The target is a DUF7344 domain-containing protein from Natronolimnobius.

Target sequence: MTTHACHLDGEAEIDRLLDVMSNRLRRAVIYYFEEQTERTVESLSSLAAYLSAVIPSLATNAAKIKLIHKHLPQLETTGWLEFDGRTETVVYHGNDYAATLLADLRMTFTDEHDD

Starting antibody Fv (heavy and light residues are prefixed H: and L:, target residues are unprefixed, and each chain is numbered sequentially): VH: DVQLQESGPGLVKPSQSLSLTCSVTGYSITSGRRWSWIRQFPGNKLEWMGYIDSSGKTRFNPSLKSRFSITRDTSKNQFFLKLNSVTTEDTATYYCTRAGFSYHVIAFWGQGTSVTVSS VL: DIQLTQTTSSLSASLGDRVTISCRASQDIYNMLNWYQQKPDGTVKLLIYYASRLYSGVPSRFTASGSGRDYSLAISNLEQEDIATYFCQQGYTKRPTFGGGTKLEIK

In silico complex, binder last:
């Protein structure tokens, strides 16, 4: 019997979560759906505009390109959201671990600096 | 499999507080998802009351204003409803629920507990 | 809040029939519409999510469709166990709302 396989499966899930959460643009997408909108669906154009607004060096068209070619595909592989190419919309399903980690990071870095 | 079970008093007097417990088995309330209270009035109308997520953050239906709160005891894997200043209009069957893989999908429901608010 | 209208409050059908239950939203909800079955004992189960996706373990005789504001649930080859009240629910906003329900009886 090998405990190695069970340990590696848990470590792989941790690595996947941290890898997805390591990018500012992907964190901003998760934060948008978790905290900024009352909707569970958003247009690609509106999402790109939001990213441009919160990342000063990122133009809206560049955000749209990065979403289409890199970040939405990566987020889709997790099952956390879906991109519908026909309507150019993002459906957010959520991820409990990502939401929890993001909330904890914001509590740690924003609330502790309220002084 | 995830199981949710409501418990609490079936009768509450007007102006008092209603407290209910949701006991959860088969899934930790800190492992993810959103945990909600939904009530069904006489005549079948369903109303979402609010949720608590795995980190303890809450969101409530504005119609309940400051009367409503959700708390939890993670060591017992339970979450709780408290509704203050009840009236006969709060008479309903109360369900606790968990979201599915998607936050917008209510995949698991408790059996429901009937609460009557009456003098 | 988004209102969901199920204009038929009850219907009666025979075993083996096909029935259709309608749900109309007060605005476009972009297929964020779910269907639930409530048995007479109060037990509630998810049937359909995202307008047309069958939830795991639900018999394939349940189907659903719709878009925009108009959605429907169809039940083919009605069985005795299908005696229930059926509710639609929108998941388009973080404050979910429900239709008024359609009670199905088998004659």
């Amino acid at each position: 019997m090998t405990t190695h396989a069970c340990h590696l499966d848990g470590e792989a899930e941790i690595d996947r979560l941290l890898d997805v959460m390591s990018n500012r643009l992907r964190r901003a997408v998760i934060y948008y759906f978790e905290e900024q909108t009352e909707r569970t669906v958003e247009s690609l154009s509106s999402l790109a505009a939001y990213l441009s607004a919160v990342i000063p060096s990122l133009a809206t068209n560049a955000a749209k390109i990065k979403l289409i070619h890199k970040h939405l595909p990566q987020l889709e592989t997790t099952g956390w959201l879906e991109f519908d190419g026909r309507t150019e919309t993002v459906v957010y399903h959520g991820n409990d671990y990502a939401a929890t980690l993001l909330a904890d990071l914001r509590m740690t870095f924003t609330d502790e600096h309220d002084d | 499999d995830v199981q949710l079970q409501e418990s609490g008093p079936g009768l509450v007097k007007p102006s008092q507080s209603l407290s209910l417990t949701c006991s959860v088995t088969g899934y930790s309330i800190t492992s993810g998802r959103r945990w909600s209270w939904i009530r069904q009035f006489p005549g079948n109308k369903l109303e979402w009351m609010g949720y608590i997520d795995s980190s303890g953050k809450t969101r409530f239906n504005p119609s309940l204003k400051s009367r409503f709160s959700i708390t939890r005891d993670t060591s017992k894997n339970q979450f709780f409803l408290k509704l203050n200043s009840v009236t006969t209009e709060d008479t309903a069957t109360y369900y606790c629920t968990r979201a599915g893989f998607s936050y917008h999908v209510i995949a698991f429901w408790g059996q429901g507990t009937s609460v009557t608010v009456s003098s | 809040d988004i209102q969901l209208t199920q204009t038929t409050s009850s219907l009666s059908a025979s075993l083996g029939d096909r029935v259709t239950i309608s749900c109309r939203a007060s605005q476009d909800i972009y297929n964020m519409l779910n269907w639930y079955q409530q048995k007479p004992d109060g037990t509630v189960k998810l049937l359909i999510y995202y307008a047309s996706r069958l939830y795991s373990g639900v018999p394939s005789r349940f189907t659903a469709s719709g878009s925009g504001r108009d959605y429907s649930l169809a039940i083919s080859n009605l069985e005795q166990e299908d005696i229930a009240t059926y509710f639609c629910q929108q998941g388009y906003t973080k404050r979910p709302t429900f239709g008024g329900g359609t009670k199905l009886e088998i004659k």

All structures and mutational effects come from computation, not from experiment.

Round 1 changes H:Tyr103 to Ser in CDR-H3 and L:Met32 to Ser in CDR-L1. In the prediction, the variant seems to bind about as strongly as its parent, the starting design. H:Ser103 loses the tyrosine's hydrogen bond to target Glu34 and its packing against Glu34 and Gly94, but keeps the main-chain hydrogen bond with His93 and adds a side-chain bond to that residue's backbone. L:Ser32 gives up the methionine's hydrophobic packing with Val41 and Val91. The contacts do not fully explain why these losses cost so little, and neither mutation is kept.

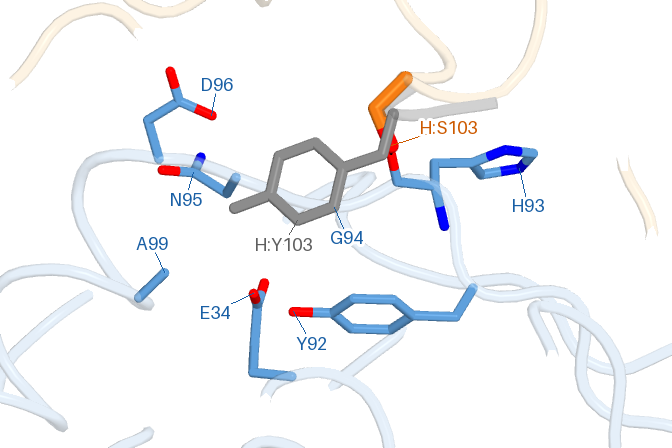
H:Tyr103 to Ser near target Glu34, His93 and Gly94, with the old side chain in gray, the new one in orange and target residues in blue. Each close-up shows one of several predicted models, with close polar atoms joined by dashes; the text counts only contacts that most of the models share.

Round 2 changes H:Ser31 to Gly and H:Arg33 to Lys, both in CDR-H1. The variant is predicted to be a better binder than the parent. H:31 only grazes Tyr97 before and after. H:Lys33 lacks the hydrogen bond that the arginine's backbone makes to Asp96, but neighbouring H:Arg34 gains a salt bridge to that aspartate, and H:Tyr103 settles against His93. The new charge pairing may account for the gain, though this round cannot assign it to either mutation. Both pass into the new parent.

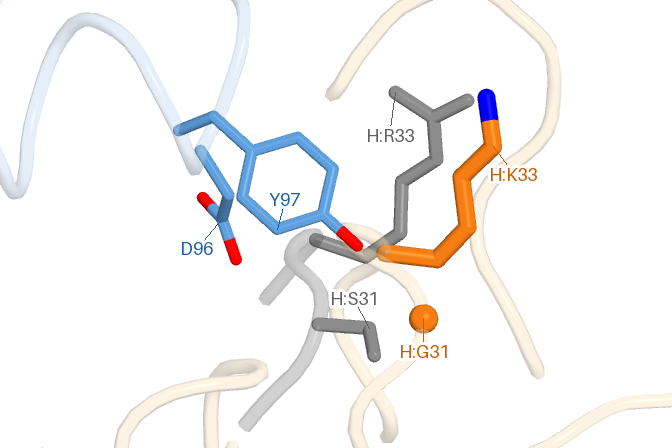
H:Ser31 to Gly and H:Arg33 to Lys, with target Asp96 and Tyr97.

Round 3 changes H:Asp53 to Ser in CDR-H2. Once this mutation is made, the modelled interaction is strengthened. The aspartate lies against target Asp96, placing two negative charges together, whereas the small, neutral serine hardly reaches it. Relief of that repulsion is the likely benefit, and it apparently outweighs the loss of hydrogen bonds from H:Tyr103 to Asp96. The variant becomes the parent.

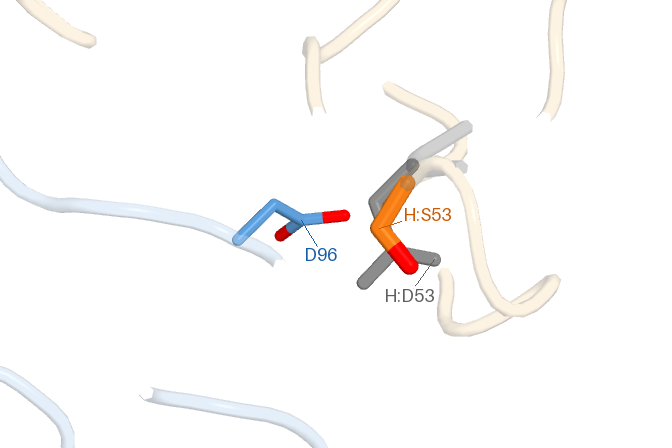
H:Asp53 to Ser beside target Asp96.

Round 4 changes H:Tyr103 to Asn and L:Met32 to Ala. By the prediction, this variant probably binds about as strongly as the parent. H:Tyr103 by now lies against Glu34 and the stretch from Tyr92 to Asn95, whereas asparagine retains only the main-chain bond with His93. L:Ala32 is too short to reproduce the packing against the two valines. As in round 1, the backbone bond survives, which suggests that it may matter more than the ring. The parent is unchanged.

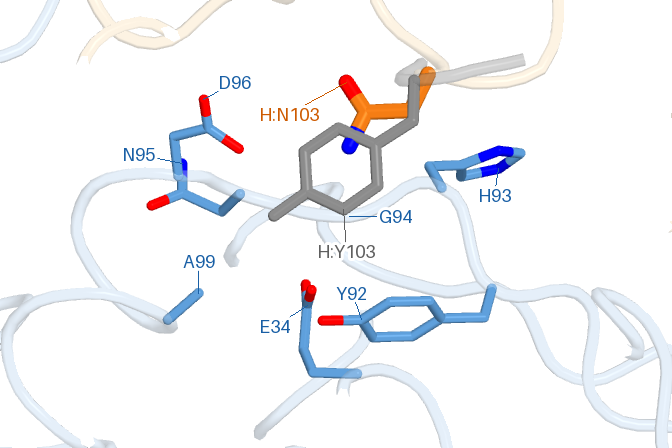
H:Tyr103 to Asn, with target Glu34 and Tyr92 through Asp96.

Round 5 changes H:Ser53 to Asn and H:Ser54 to Asn in CDR-H2, and L:Arg53 to Tyr in CDR-L2. In the model, the variant appears to bind far less strongly than the parent. H:Ser54 hydrogen-bonds to Asp96 through both backbone and hydroxyl, while the two larger asparagines merely press against that residue. L:Tyr53 loses the arginine's salt bridge to Glu82 and finds no lasting contact. Two target carboxylates thus lose polar partners, and new bonds from H:Tyr103 to Asp96 evidently do not compensate. The share of each mutation is unresolved, and all are discarded.

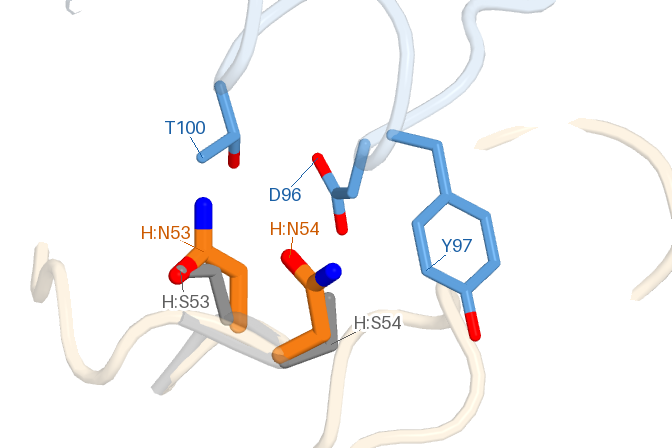
H:Ser53 to Asn and H:Ser54 to Asn, with target Asp96, Tyr97 and Thr100.

Round 6 combines H:Tyr103 to Asn with L:Gly91 to Glu in CDR-L3. The variant is computed to be a worse binder than the parent. H:Asn103 again keeps only its main-chain bond, and L:Glu91 preserves the glycine's backbone bond to Thr40. Nearby, H:His104 gains contact with His93 and L:Tyr30 leaves Val41. Because the asparagine is tolerated in round 4, suspicion falls on the glutamate, whose charge may be unwelcome on this acidic target, although it is not tested alone. Neither mutation is kept.

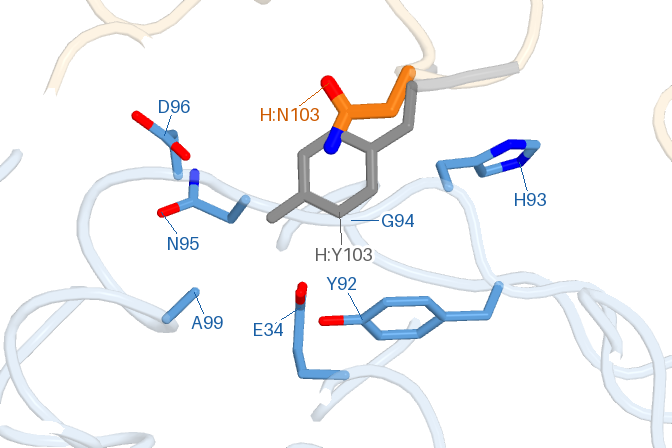
H:Tyr103 to Asn among target Glu34, His93, Gly94 and Asn95.

Round 7 changes H:Thr30 to Ala in CDR-H1 and H:Ser102 to Asp in CDR-H3. With both in place, the predicted interaction is weakened. H:Ala30 loses the threonine's backbone bond to Tyr97. H:Asp102 contacts and hydrogen-bonds to His93 as serine does, but H:Tyr103 loses its packing there, and L:Tyr50 shifts from Val91 to His93. Either the lost bond or the rearrangement around the new charge could be responsible. The parent is retained.

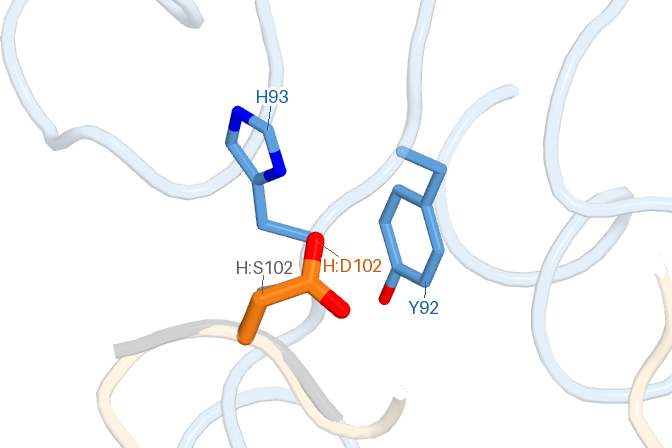
H:Ser102 to Asp beside target Tyr92 and His93.

Round 8 changes H:Ala99 to Pro and H:His104 to Tyr in CDR-H3, together with L:Gly91 to Ile. The computation indicates that this variant probably binds more strongly than the parent. H:Pro99, like the alanine, has no stable contact with the target, but may stiffen the loop. H:Tyr104 still rests on Thr40, without the histidine's bond to the backbone of target Tyr92. L:Ile91 keeps the backbone bond to Thr40, so bulk alone is an unlikely objection to glutamate there. Elsewhere, H:Tyr103 reaches Asp96 and L:Tyr50 gains packing and a hydrogen bond with His93, while H:Ser102 loses its bond to His93 and L:Tyr30 its contact with Val41. No single mutation can be credited, and all three enter the new parent.

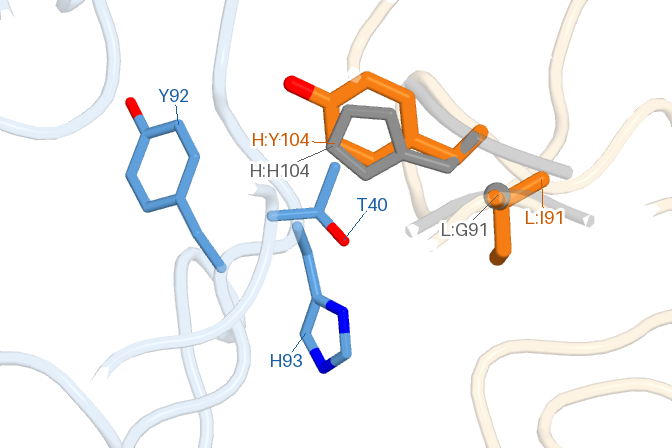
H:His104 to Tyr and L:Gly91 to Ile, with target Thr40, Tyr92 and His93.

Round 9 returns H:Gly31 to Ser. The revertant seems, in the prediction, to bind about as strongly as the parent. Either residue only brushes Tyr97, although with serine the H:Thr30 backbone bond to Tyr97 is lost. This suggests that H:Arg33 to Lys is the more useful mutation of round 2, and that losing the same bond is not enough to explain round 7. Glycine stays in the parent.

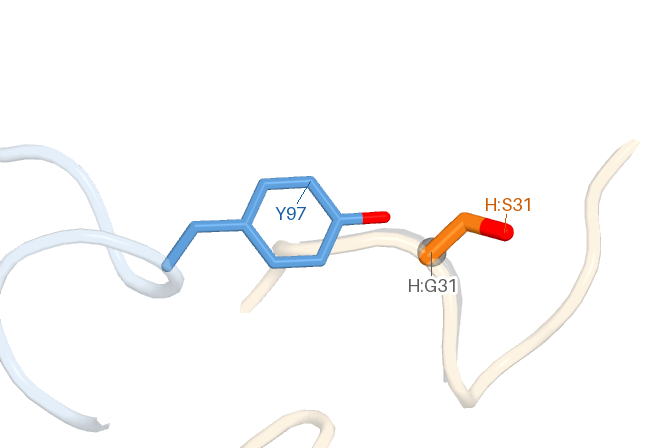
H:Gly31 to Ser next to target Tyr97.

Round 10 changes L:Tyr50 to Ser in CDR-L2. The variant is expected to be about as good a binder as the parent. Serine gives up the ring's packing against Val91 and His93 and its hydrogen bond to His93. However, H:Ser102 recovers its own bond to that histidine, so the two binder residues may be alternative partners for it. The mutation is not carried forward.

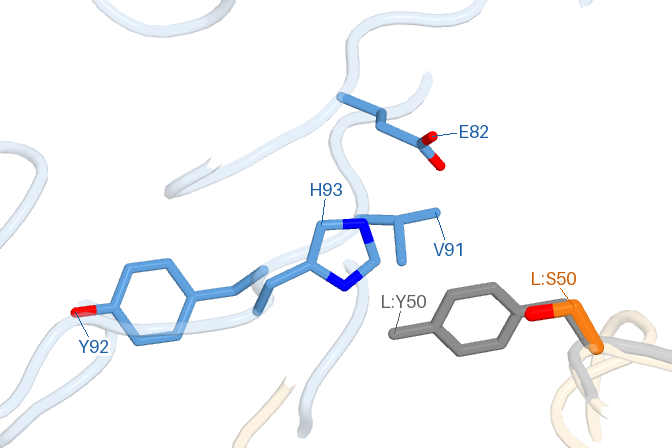
L:Tyr50 to Ser, with target Glu82, Val91 and His93.

Round 11 changes H:Ser53 to Ala and H:Tyr103 to Phe. Once both hydroxyls are removed, the modelled interaction remains much as in the parent. H:Ala53, like serine, scarcely meets Asp96, consistent with a small, uncharged residue being sufficient there. H:Phe103 loses contact with Glu34 and the bond to the Asn95 backbone, but keeps the packing from Tyr92 to Asp96 and the main-chain bond with His93. H:Tyr104 also gains contact with target Tyr92. Both hydroxyls appear dispensable, and the parent stands.

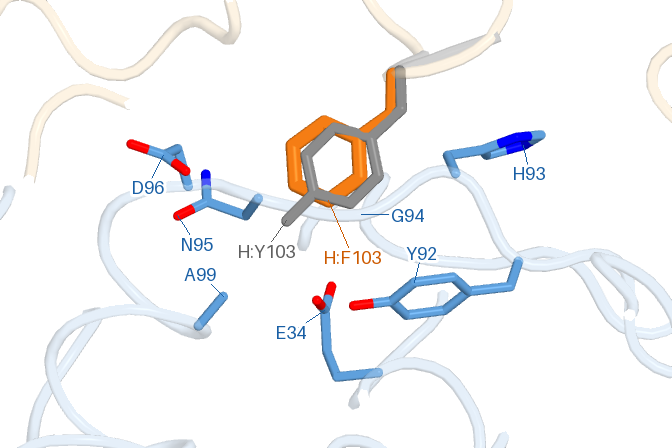
H:Tyr103 to Phe, with target Glu34 and Tyr92 through Asp96.

Round 12 changes H:Gly32 to Val in CDR-H1 and L:Lys94 to Tyr in CDR-L3. According to the model, this variant probably binds less strongly than the parent. H:Val32 trades the glycine's backbone bond to Tyr97 for packing against Asn95, Asp96 and Tyr97. L:Tyr94 retains the packing and main-chain bond with Glu38, but loses the lysine's bonds to the backbones of Phe33, Glu34 and Thr37. These lie at and just beyond the end of a helix, where exposed carbonyls suit an ammonium group. Losing that cap is a plausible cause, though the valine may contribute. Both mutations are dropped.

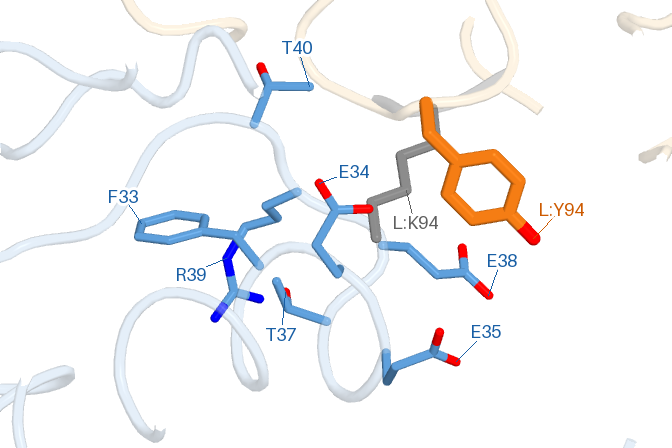
L:Lys94 to Tyr near target Phe33, Glu34, Thr37 and Glu38.

Round 13 changes H:Phe101 to Glu in CDR-H3. It appears from the prediction that the variant binds about as strongly as the parent. The phenyl ring leans on His93, whereas glutamate only skims His93 and Gly94. That packing seems to contribute little, and a negative charge is tolerated here. The parent keeps phenylalanine.

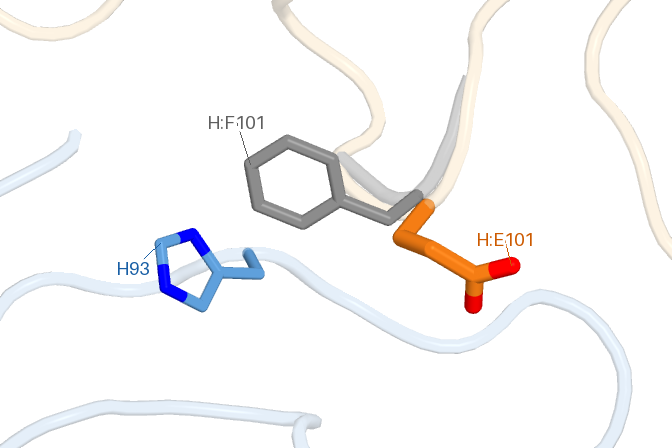
H:Phe101 to Glu beside target His93.

Round 14 changes H:Thr30 to Asn, L:Tyr50 to Phe and, in CDR-L3, L:Tyr92 to Asn. The variant is predicted to be roughly as good a binder as the parent. H:Asn30 keeps the backbone bond to Tyr97, and L:Phe50 keeps the ring contacts without the hydrogen bond to His93. L:Asn92 loses packing against Arg39 and Val41 but preserves the backbone bonds to Thr40, while L:Tyr30 regains Val41. The surviving main-chain bonds may explain this tolerance. None of the mutations is adopted.

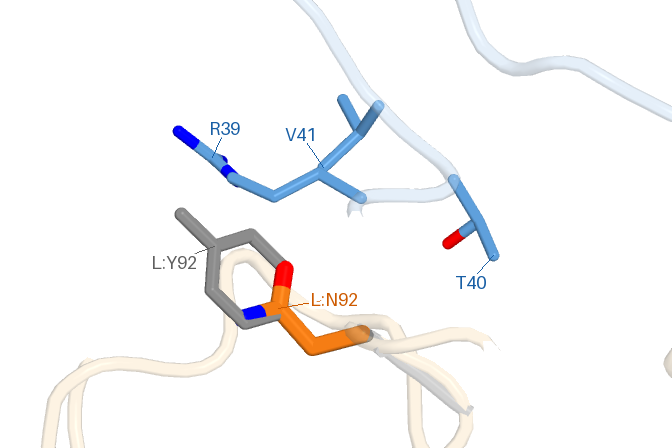
L:Tyr92 to Asn, with target Arg39, Thr40 and Val41.

Round 15 changes H:Lys57 to Arg in CDR-H2 and H:Phe101 to Tyr. With these mutations, the computed interaction is essentially preserved. H:57 exchanges a marginal contact with Glu35 for an equally marginal one with Thr100, and H:Tyr101 rests on His93 as phenylalanine does. Neither conservative change adds a substantial contact, and the parent is retained.

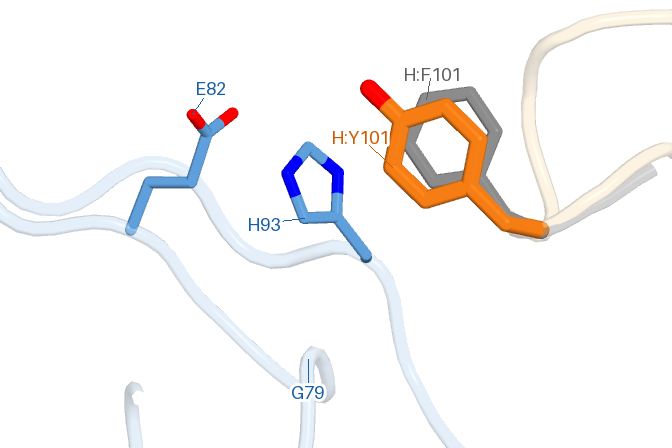
H:Phe101 to Tyr, with target Gly79, Glu82 and His93.

The best design overall is the round 8 variant, which is predicted to bind far better than the starting Fv and has a confidently modelled interface. It carries H:Ser31 to Gly, H:Arg33 to Lys, H:Asp53 to Ser, H:Ala99 to Pro, H:His104 to Tyr and L:Gly91 to Ile.

Final sequence: VH: DVQLQESGPGLVKPSQSLSLTCSVTGYSITGGKRWSWIRQFPGNKLEWMGYISSSGKTRFNPSLKSRFSITRDTSKNQFFLKLNSVTTEDTATYYCTRPGFSYYVIAFWGQGTSVTVSS VL: DIQLTQTTSSLSASLGDRVTISCRASQDIYNMLNWYQQKPDGTVKLLIYYASRLYSGVPSRFTASGSGRDYSLAISNLEQEDIATYFCQQIYTKRPTFGGGTKLEIK

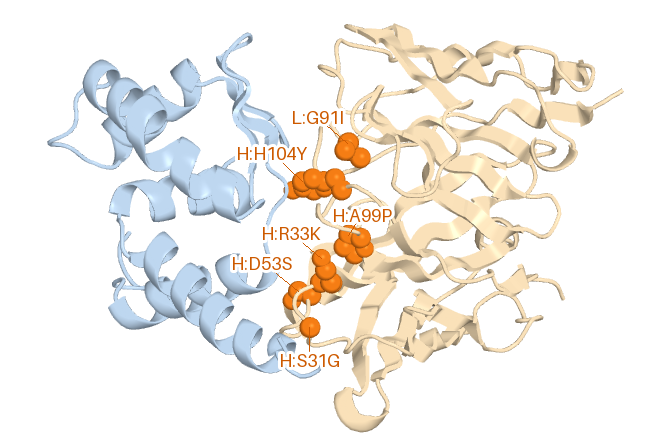
The final complex, with the target in pale blue, the binder in pale orange and side chains that differ from the start as orange spheres.

The predictions favor a binder that meets this target's carboxylates and exposed backbone with positive charges and hydrogen-bond donors. H:Arg34 pairs with Glu34 and Asp96, H:Ser54 bonds to Asp96, L:Arg53 pairs with Glu82, and L:Lys94 caps the helix end around Phe33 to Thr37. The clearest single preference is for a small, neutral residue at H:53, beside Asp96. Lysine at H:33 is favored by inference, and H:Pro99, H:Tyr104 and L:Ile91 are favored as a set.

Main-chain bonds from H:103 to His93 and from L:91 and L:92 to Thr40 persist through substitution and appear to anchor the interface. The side chains at H:101, H:103, L:32, L:50 and L:92 are more forgiving, although they are never all replaced at once. The predictions argue against aspartate at H:53 and, less directly, against acidic residues at L:91 and H:102. On the evidence of combined mutations, they also disfavor asparagines at H:53 and H:54, valine at H:32, and tyrosine in place of the basic residues at L:53 and L:94.